Nanobody mutations against an anti-sigma factor antagonist

The target was an anti-sigma factor antagonist from Streptosporangiaceae, or possibly one domain of it. The site was a mostly helical surface with adjoining loops, mixing hydrophobic and charged side chains.

Target sequence: MTTRLGVTVSHEATHTLVTLTGELDVISGERLSTVFGKLSEEGGTRLVVDASELTFCDSMGLRLLLEAHDRAVEAGGFMKLAGVRGVFRRILTVTGLHAAFPIYETLADALETLDD

Starting nanobody sequence: EVQLLESGGGEVQPGGSLRLSCAASGFTISDYLMSWYRQAPGKQREWVSIIMDSGFTFYAESVKGRFTISRDNAKNTLYLQMSSLRAEDTAVYYCARLNEEALYGGPDTFLYWGQGTLVTVKP

Predicted structure:
């Protein structure tokens, strides 16, 4: 089966890194939803999402990211989004929806914020 | 032609409530991402709330728990129920539709805007 979205989870000392590659849409979003659900069940509330290799994200993708963010914050954690590129980055900036997430230009920038 | 017409603004005391309406024409609101934005004097326009085509809702942190976005598909109308209003909520409130074609490299317009309705929360 050809998949359009890669999702990799890496459990680090101070956070969980979720790396997205490819296209996040209504079809591929079920994989990401499953991953976020499993992380929530495991108590993963300190999430960093690396979207630097994400080439497409539609309204389903946006919903999943907003839900995961809200869930993590309500549990006393966070979800930081790094490396959002291209048209998706522009749409978030123009619409002001970048205020719905902590968004960083690079993974390194996001990781620098984990001190507290 | 896509048109958005906001109404329901006015003056209110702190702690009061208002319901804003946005009558849409030229498209079916349940097919799109619909949002409220606001702009206070001298400040940048800021996002307030979004309702997705699926019906899921999200809010800016500053209004979470106080504001509720909703829609009436039969009337093709978007609403913002505002409660526990504060002086910092004073702004012109705008209804907006996100043009999802921009995600696919389509036409240039990312958002369609109404003309806005003024909400003033008295000191």
């Amino acid at each position: 089966m050809t998949t359009r979205l890669g999702v990799t989870v890496s459990h680090e000392a101070t956070h969980t890194l979720v790396t997205l590659t490819g296209e996040l849409d209504v079809i591929s979003g079920e994989r990401l939803s499953t991953v976020f659900g499993k992380l929530s069940e495991e108590g993963g509330t300190r999430l960093v999402v690396d979207a630097s290799e994400l080439t497409f994200c539609d309204s389903m993708g946006l919903r999943l990211l907003l839900e995961a963010h809200d869930r993590a914050v309500e549990a006393g954690g966070f979800m930081k989004l790094a490396g959002v590129r291209g048209v998706f980055r522009r749409i978030l900036t123009v619409t002001g929806l970048h205020a719905a997430f902590p968004i960083y230009e690079t993974l390194a920038d996001a990781l620098e914020t984990l001190d507290d | 032609e896509v048109q958005l017409l906001e109404s329901g603004g006015g003056e209110v005391q702190p702690g009061g409530s208002l319901r804003l309406s946005c009558a849409a024409s030229g498209f079916t609101i349940s097919d799109y991402l619909m949002s409220w934005y606001r702009q206070a004097p001298g400040k940048q326009r800021e996002w307030v709330s979004i309702i997705m085509d699926s019906g899921f809702t999200f809010y800016a942190e500053s209004v979470k728990g106080r504001f509720t976005i909703s829609r009436d598909n039969a009337k093709n109308t978007l609403y913002l129920q505002m409660s526990s209003l504060r002086a910092e909520d004073t702004a012109v409130y705008y209804c907006a539709r996100l043009n999802e074609e921009a995600l696919y490299g389509g036409p240039d317009t990312f958002l369609y805007w109404g003309q806005g309705t003024l909400v003033t929360v008295k000191p």

Every structure and binding effect described here was computed rather than measured. Numbering ran sequentially along each chain. Each design was made from, and compared with, the best one so far, called the template.

The first design carried A102P in CDR3, and in silico its affinity fell far below the template's. Alanine had only grazed target V87 and I91, and the variant could not be placed reliably on the target. Proline restricts the backbone, so it may have distorted the loop.

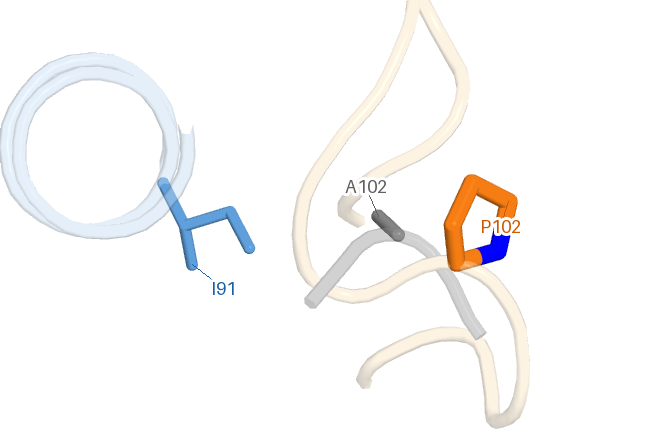
A102P laid onto the template's pose near target I91, with the old side chain gray, the new one orange and the target residue blue. Dashes in these pictures mark polar contacts in a single prediction; the text counts only contacts that most of the models share.

In the model, L111Y in CDR3 left the binder much worse at binding. Leucine had rested against target T95, whereas tyrosine gave no dependable complex. The larger ring may not have fitted there.

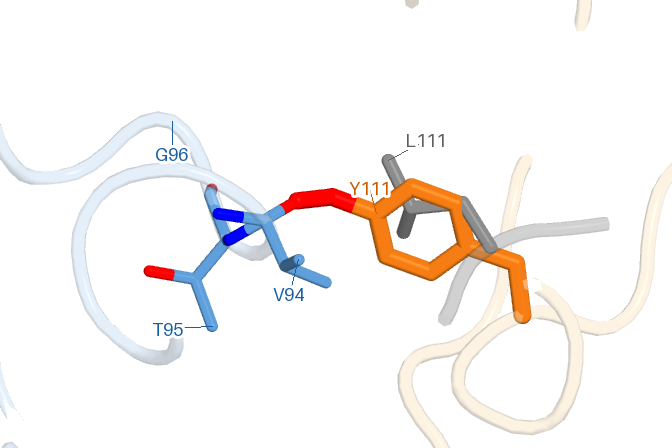
L111Y beside target V94, T95 and G96.

According to the prediction, S54D in CDR2 made the binder far worse at holding the target. Serine had brushed target R63, so an acid might have seemed suitable, but no convincing binding arrangement emerged. That faint contact did not explain the loss. The starting nanobody remained the template.

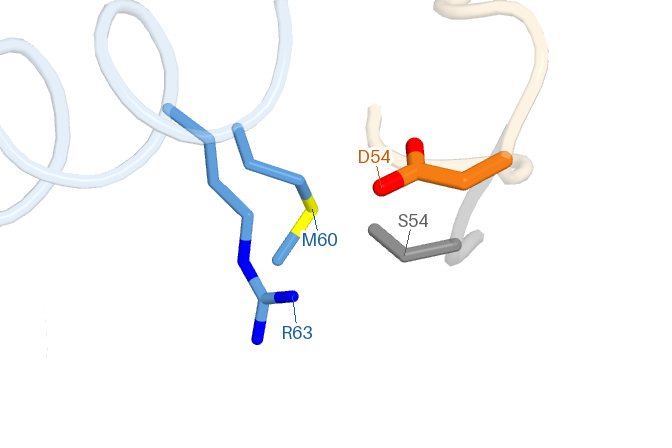
S54D with target M60 and R63.

With L103F in CDR3, computed affinity improved. Leucine had contacted target D58 and I91, and phenylalanine kept both while reaching S59 and F88, probably filling this partly hydrophobic patch more fully. Elsewhere, binder L33 and D53 gained contact with target R63, and binder M52 replaced binder F58 against target E67. This design became the template.

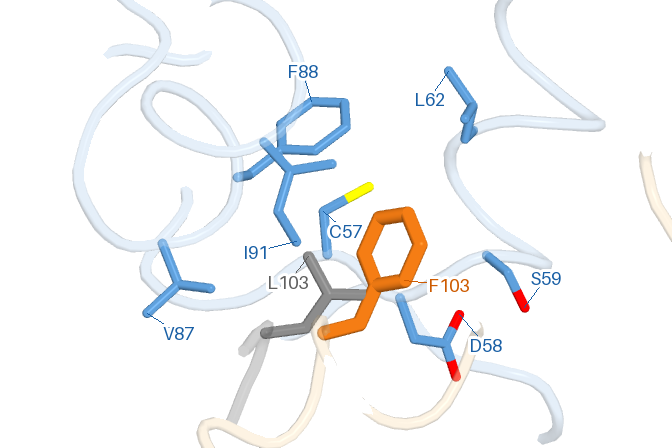
L103F among target D58, S59, F88, I91 and their neighbours.

E100R in CDR3 appeared to leave the modelled binder much worse at binding. Glutamate had made a hydrogen bond to target S59 and a salt bridge with target R63. With arginine, the binder's placement became uncertain, plausibly because the reversed charge repelled R63.

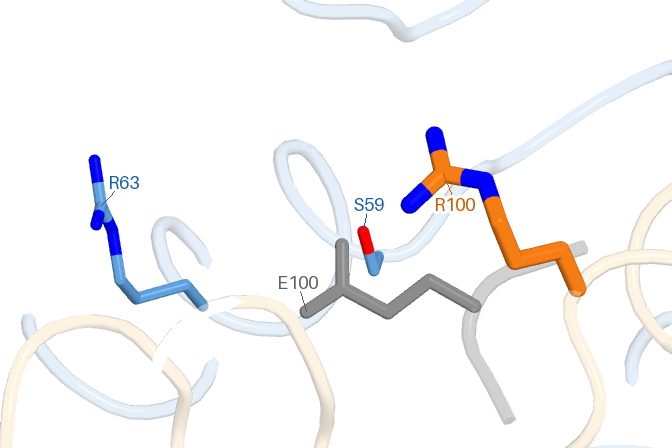
E100R near target S59 and R63.

L111K was predicted to make the binder far worse at holding the target. Leucine had lain against target T95, but lysine, like tyrosine earlier, yielded no reliable complex. Together the two designs suggested a need for a moderately sized nonpolar side chain.

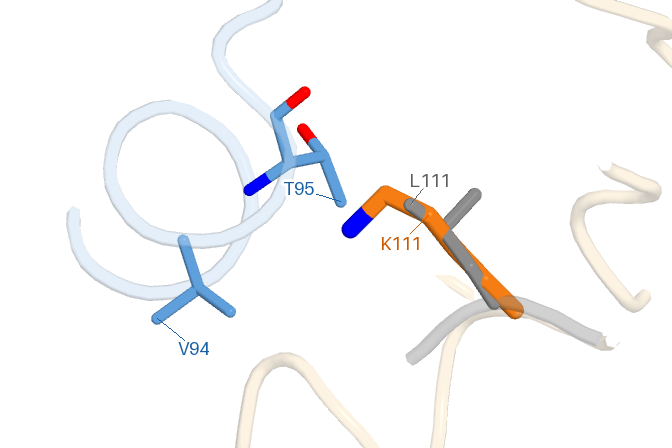
L111K laid onto the template's pose beside target V94 and T95.

In silico, the affinity of the CDR2 variant D53L declined relative to the template. Aspartate had formed a salt bridge with target R63, while leucine found no lasting partner. Binder L33 also lost target R63, and binder M52 lost target E67. The charge pair had probably helped position the arginine.

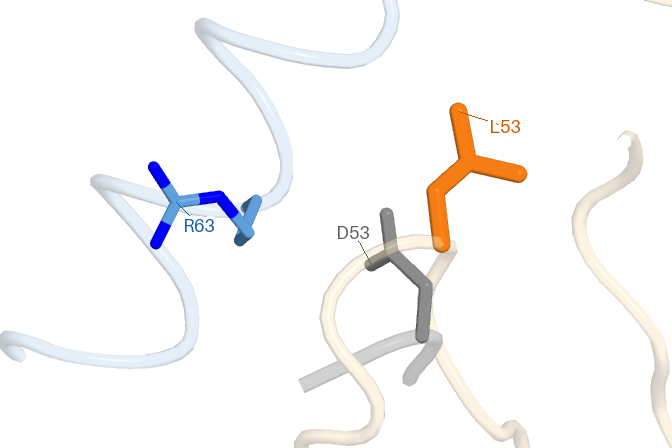
D53L with target R63.

In the model, the framework mutation I50A left the binder worse at binding. Isoleucine had lightly touched target L97, and alanine made no stable contact. Binder L33 and F58 lost target R63 and D70, respectively, and binder F103 traded target F88 for C57. Isoleucine's bulk may therefore have supported the surrounding interface. The template still carried only L103F.

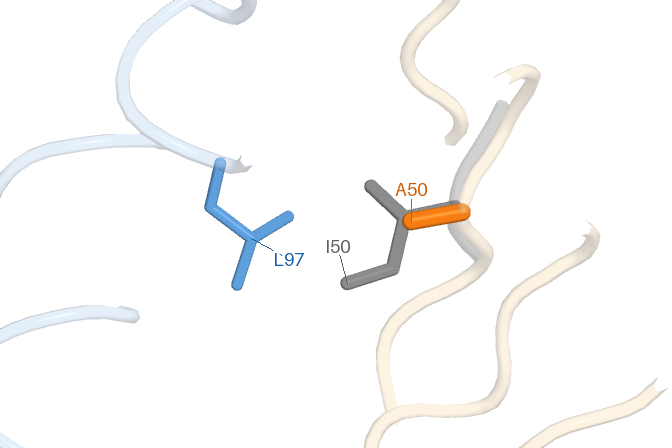
I50A beside target L97.

M52F and F58S, made together in CDR2, were predicted to make the binder better at holding the target. Methionine had met target R63, L66 and E67, whereas F52 met L62, R63 and L66, a more hydrophobic set suited to a ring. Binder F58 had leaned on target L66 and D70, while S58 hydrogen-bonded to D70. Among other shifts, binder F56 gained target R63 and L66, binder L33 moved from target R63 to S59, and binder D53 stopped resting against R63. Neither mutation was tried alone, so the credit belonged to the pair, and both entered the template.

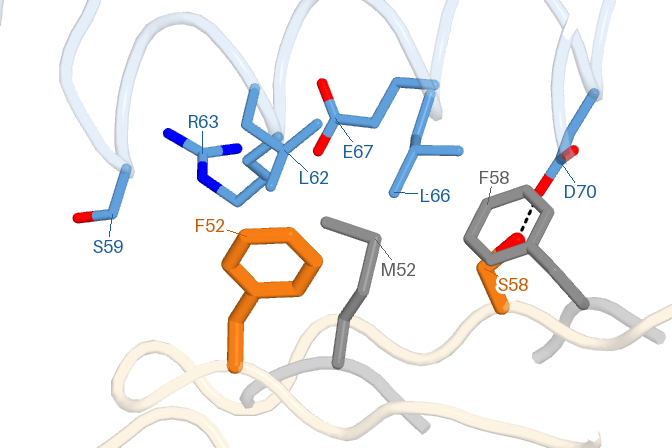
M52F and F58S with target L62, R63, L66, E67 and D70.

The next design combined F52M with A102P, and its computed affinity dropped sharply. Methionine retained the ring's contacts with target L62, R63 and L66. Alanine had sat against target I91, but proline only skimmed V87. Its earlier result made proline the likelier cause, although this design did not separate the two mutations. Neither was kept.

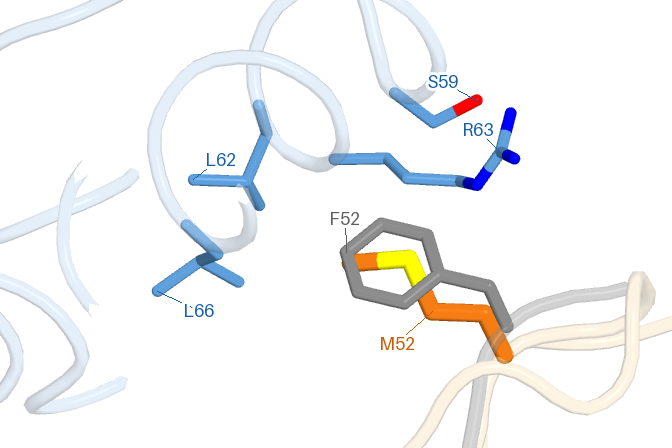
F52M with target S59, L62, R63 and L66.

L33W in CDR1 left the modelled binder much worse at binding and was discarded. Tryptophan kept leucine's contact with target S59 and added L62. Binder F56 and E100 gained target D70 and S59, respectively, but binder F52 lost L62 and binder F56 lost R63. The bulky indole may have crowded the CDR2 rings out of better positions.

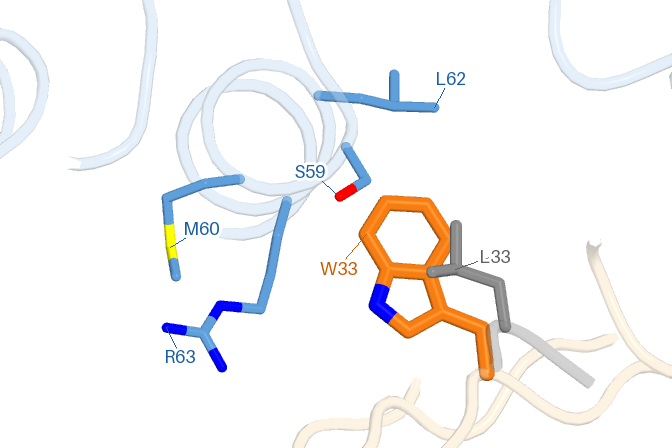
L33W among target S59, M60, L62 and R63.

According to the prediction, F110Y in CDR3 improved the binder's hold on the target. Both rings lay against target R90, I91 and V94, so the contacts did not explain the gain, though a hydroxyl may have suited the polar surroundings of the arginine. The mutation was carried forward.

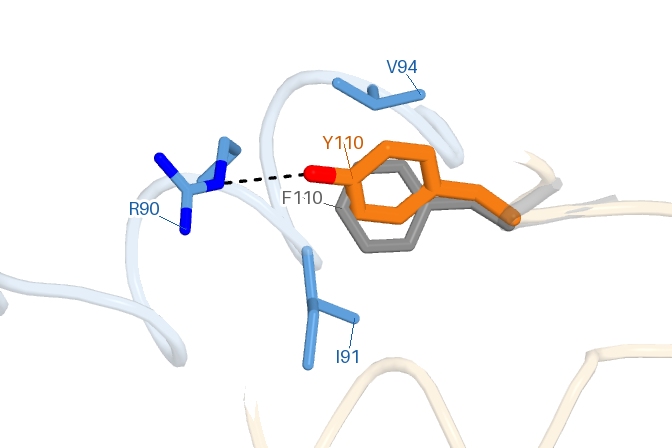
F110Y beside target R90, I91 and V94.

In silico, the A102M variant's affinity was on par with the template's. Methionine preserved alanine's contact with target I91 and also reached T95, without evident benefit. This tolerance of a longer side chain suggested that proline's difficulty had been backbone geometry rather than size. The template kept alanine.

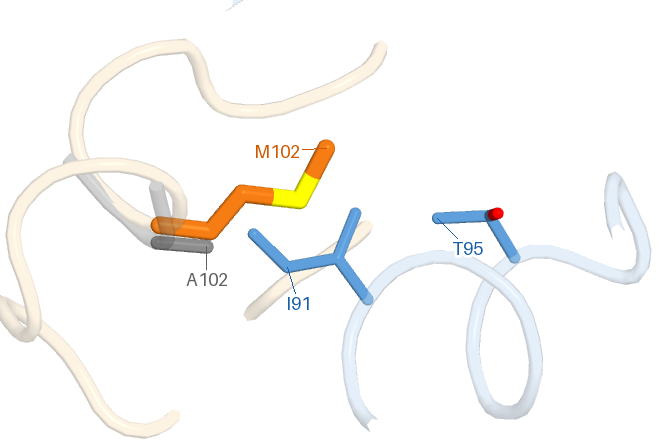
A102M near target I91 and T95.

In the model, F56R in the binder's CDR2 weakened binding greatly. Phenylalanine had covered target R63, L66 and E67. Arginine retained only E67 of these and formed a salt bridge with target D70, while binder S58 lost its hydrogen bond to D70. The new charge pair, along with an added contact between binder W47 and target A99, apparently could not repay those losses. Phenylalanine stayed.

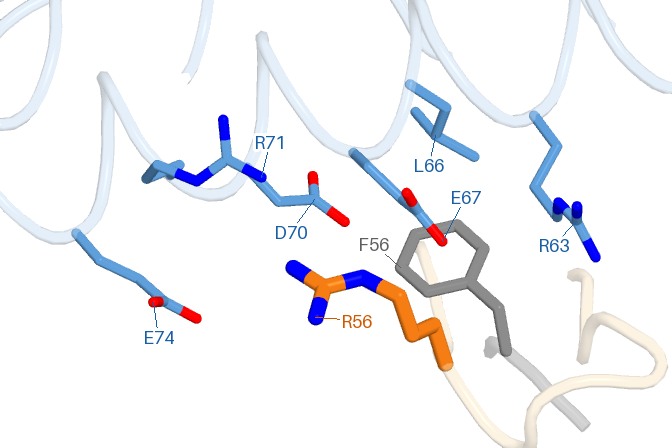
Binder F56R with target R63, L66, E67, D70 and nearby residues.

L33I was predicted to make the binder better at holding the target. Isoleucine touched target S59 more lightly than leucine had, but binder E100 now nestled against S59 and binder F103 against target F88. Set beside the tryptophan result, this suggested that position 33 served best by leaving room for its neighbours. This design became the template.

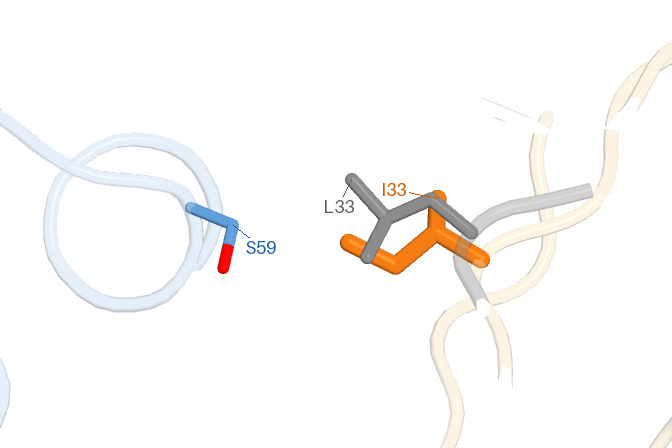
L33I beside target S59.

With Y110I, computed affinity stayed about level with the template's. In that template, tyrosine had hydrogen-bonded to target R90 and lain against R90, I91 and V94, whereas isoleucine contacted only V94. The contacts did not explain why this cost so little, but neither the ring nor its hydrogen bond seemed essential. Tyrosine was retained.

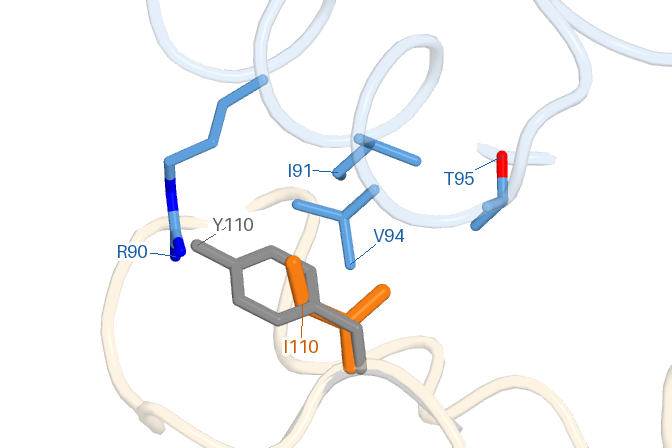
Y110I with target R90, I91, V94 and T95.

The best design overall carried L33I, M52F, F58S, L103F and F110Y. Its predicted binding was far better than the starting nanobody's, and its interface was modelled with confidence.

Final nanobody sequence: EVQLLESGGGEVQPGGSLRLSCAASGFTISDYIMSWYRQAPGKQREWVSIIFDSGFTSYAESVKGRFTISRDNAKNTLYLQMSSLRAEDTAVYYCARLNEEAFYGGPDTYLYWGQGTLVTVKP

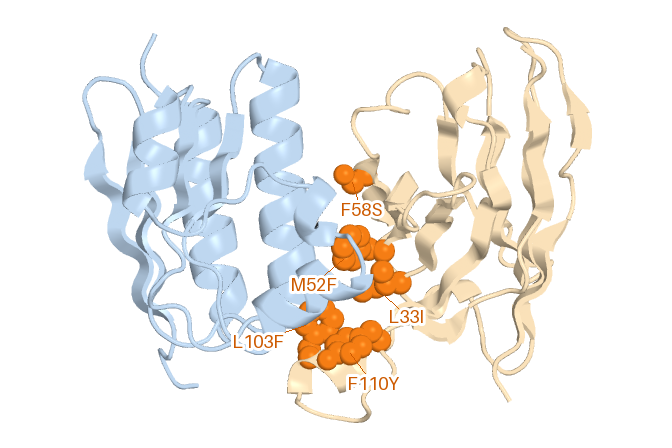
The whole final complex, with the target pale blue, the binder pale orange and the side chains that differ from the start as orange spheres.

Taken together, the predictions favored hydrophobic cover on the target's helices, with well-matched polar partners alongside. Against target L62, R63, L66 and E67, they favored aromatic rings at binder positions 52 and 56, accompanied by serine at 58 to bond with target D70. In CDR3, phenylalanine at 103 reached target F88 and I91, glutamate at 100 bonded to target S59, and leucine at 111 met target T95. Tyrosine and isoleucine served about equally at binder position 110, while isoleucine was preferred at 33 and 50. Three untested binder residues completed the interface: Y37 bonded to the backbone of target T95, W47 covered target L97 and A100, and Y104 met target F56 and D58.

The predictions disfavored proline at binder position 102, tryptophan at 33, alanine at 50, and tyrosine or lysine at 111. Charge near target R63 needed particular care: the favored binder kept its acids at 53 and 100, but avoided aspartate at 54 and arginine at either 56 or 100.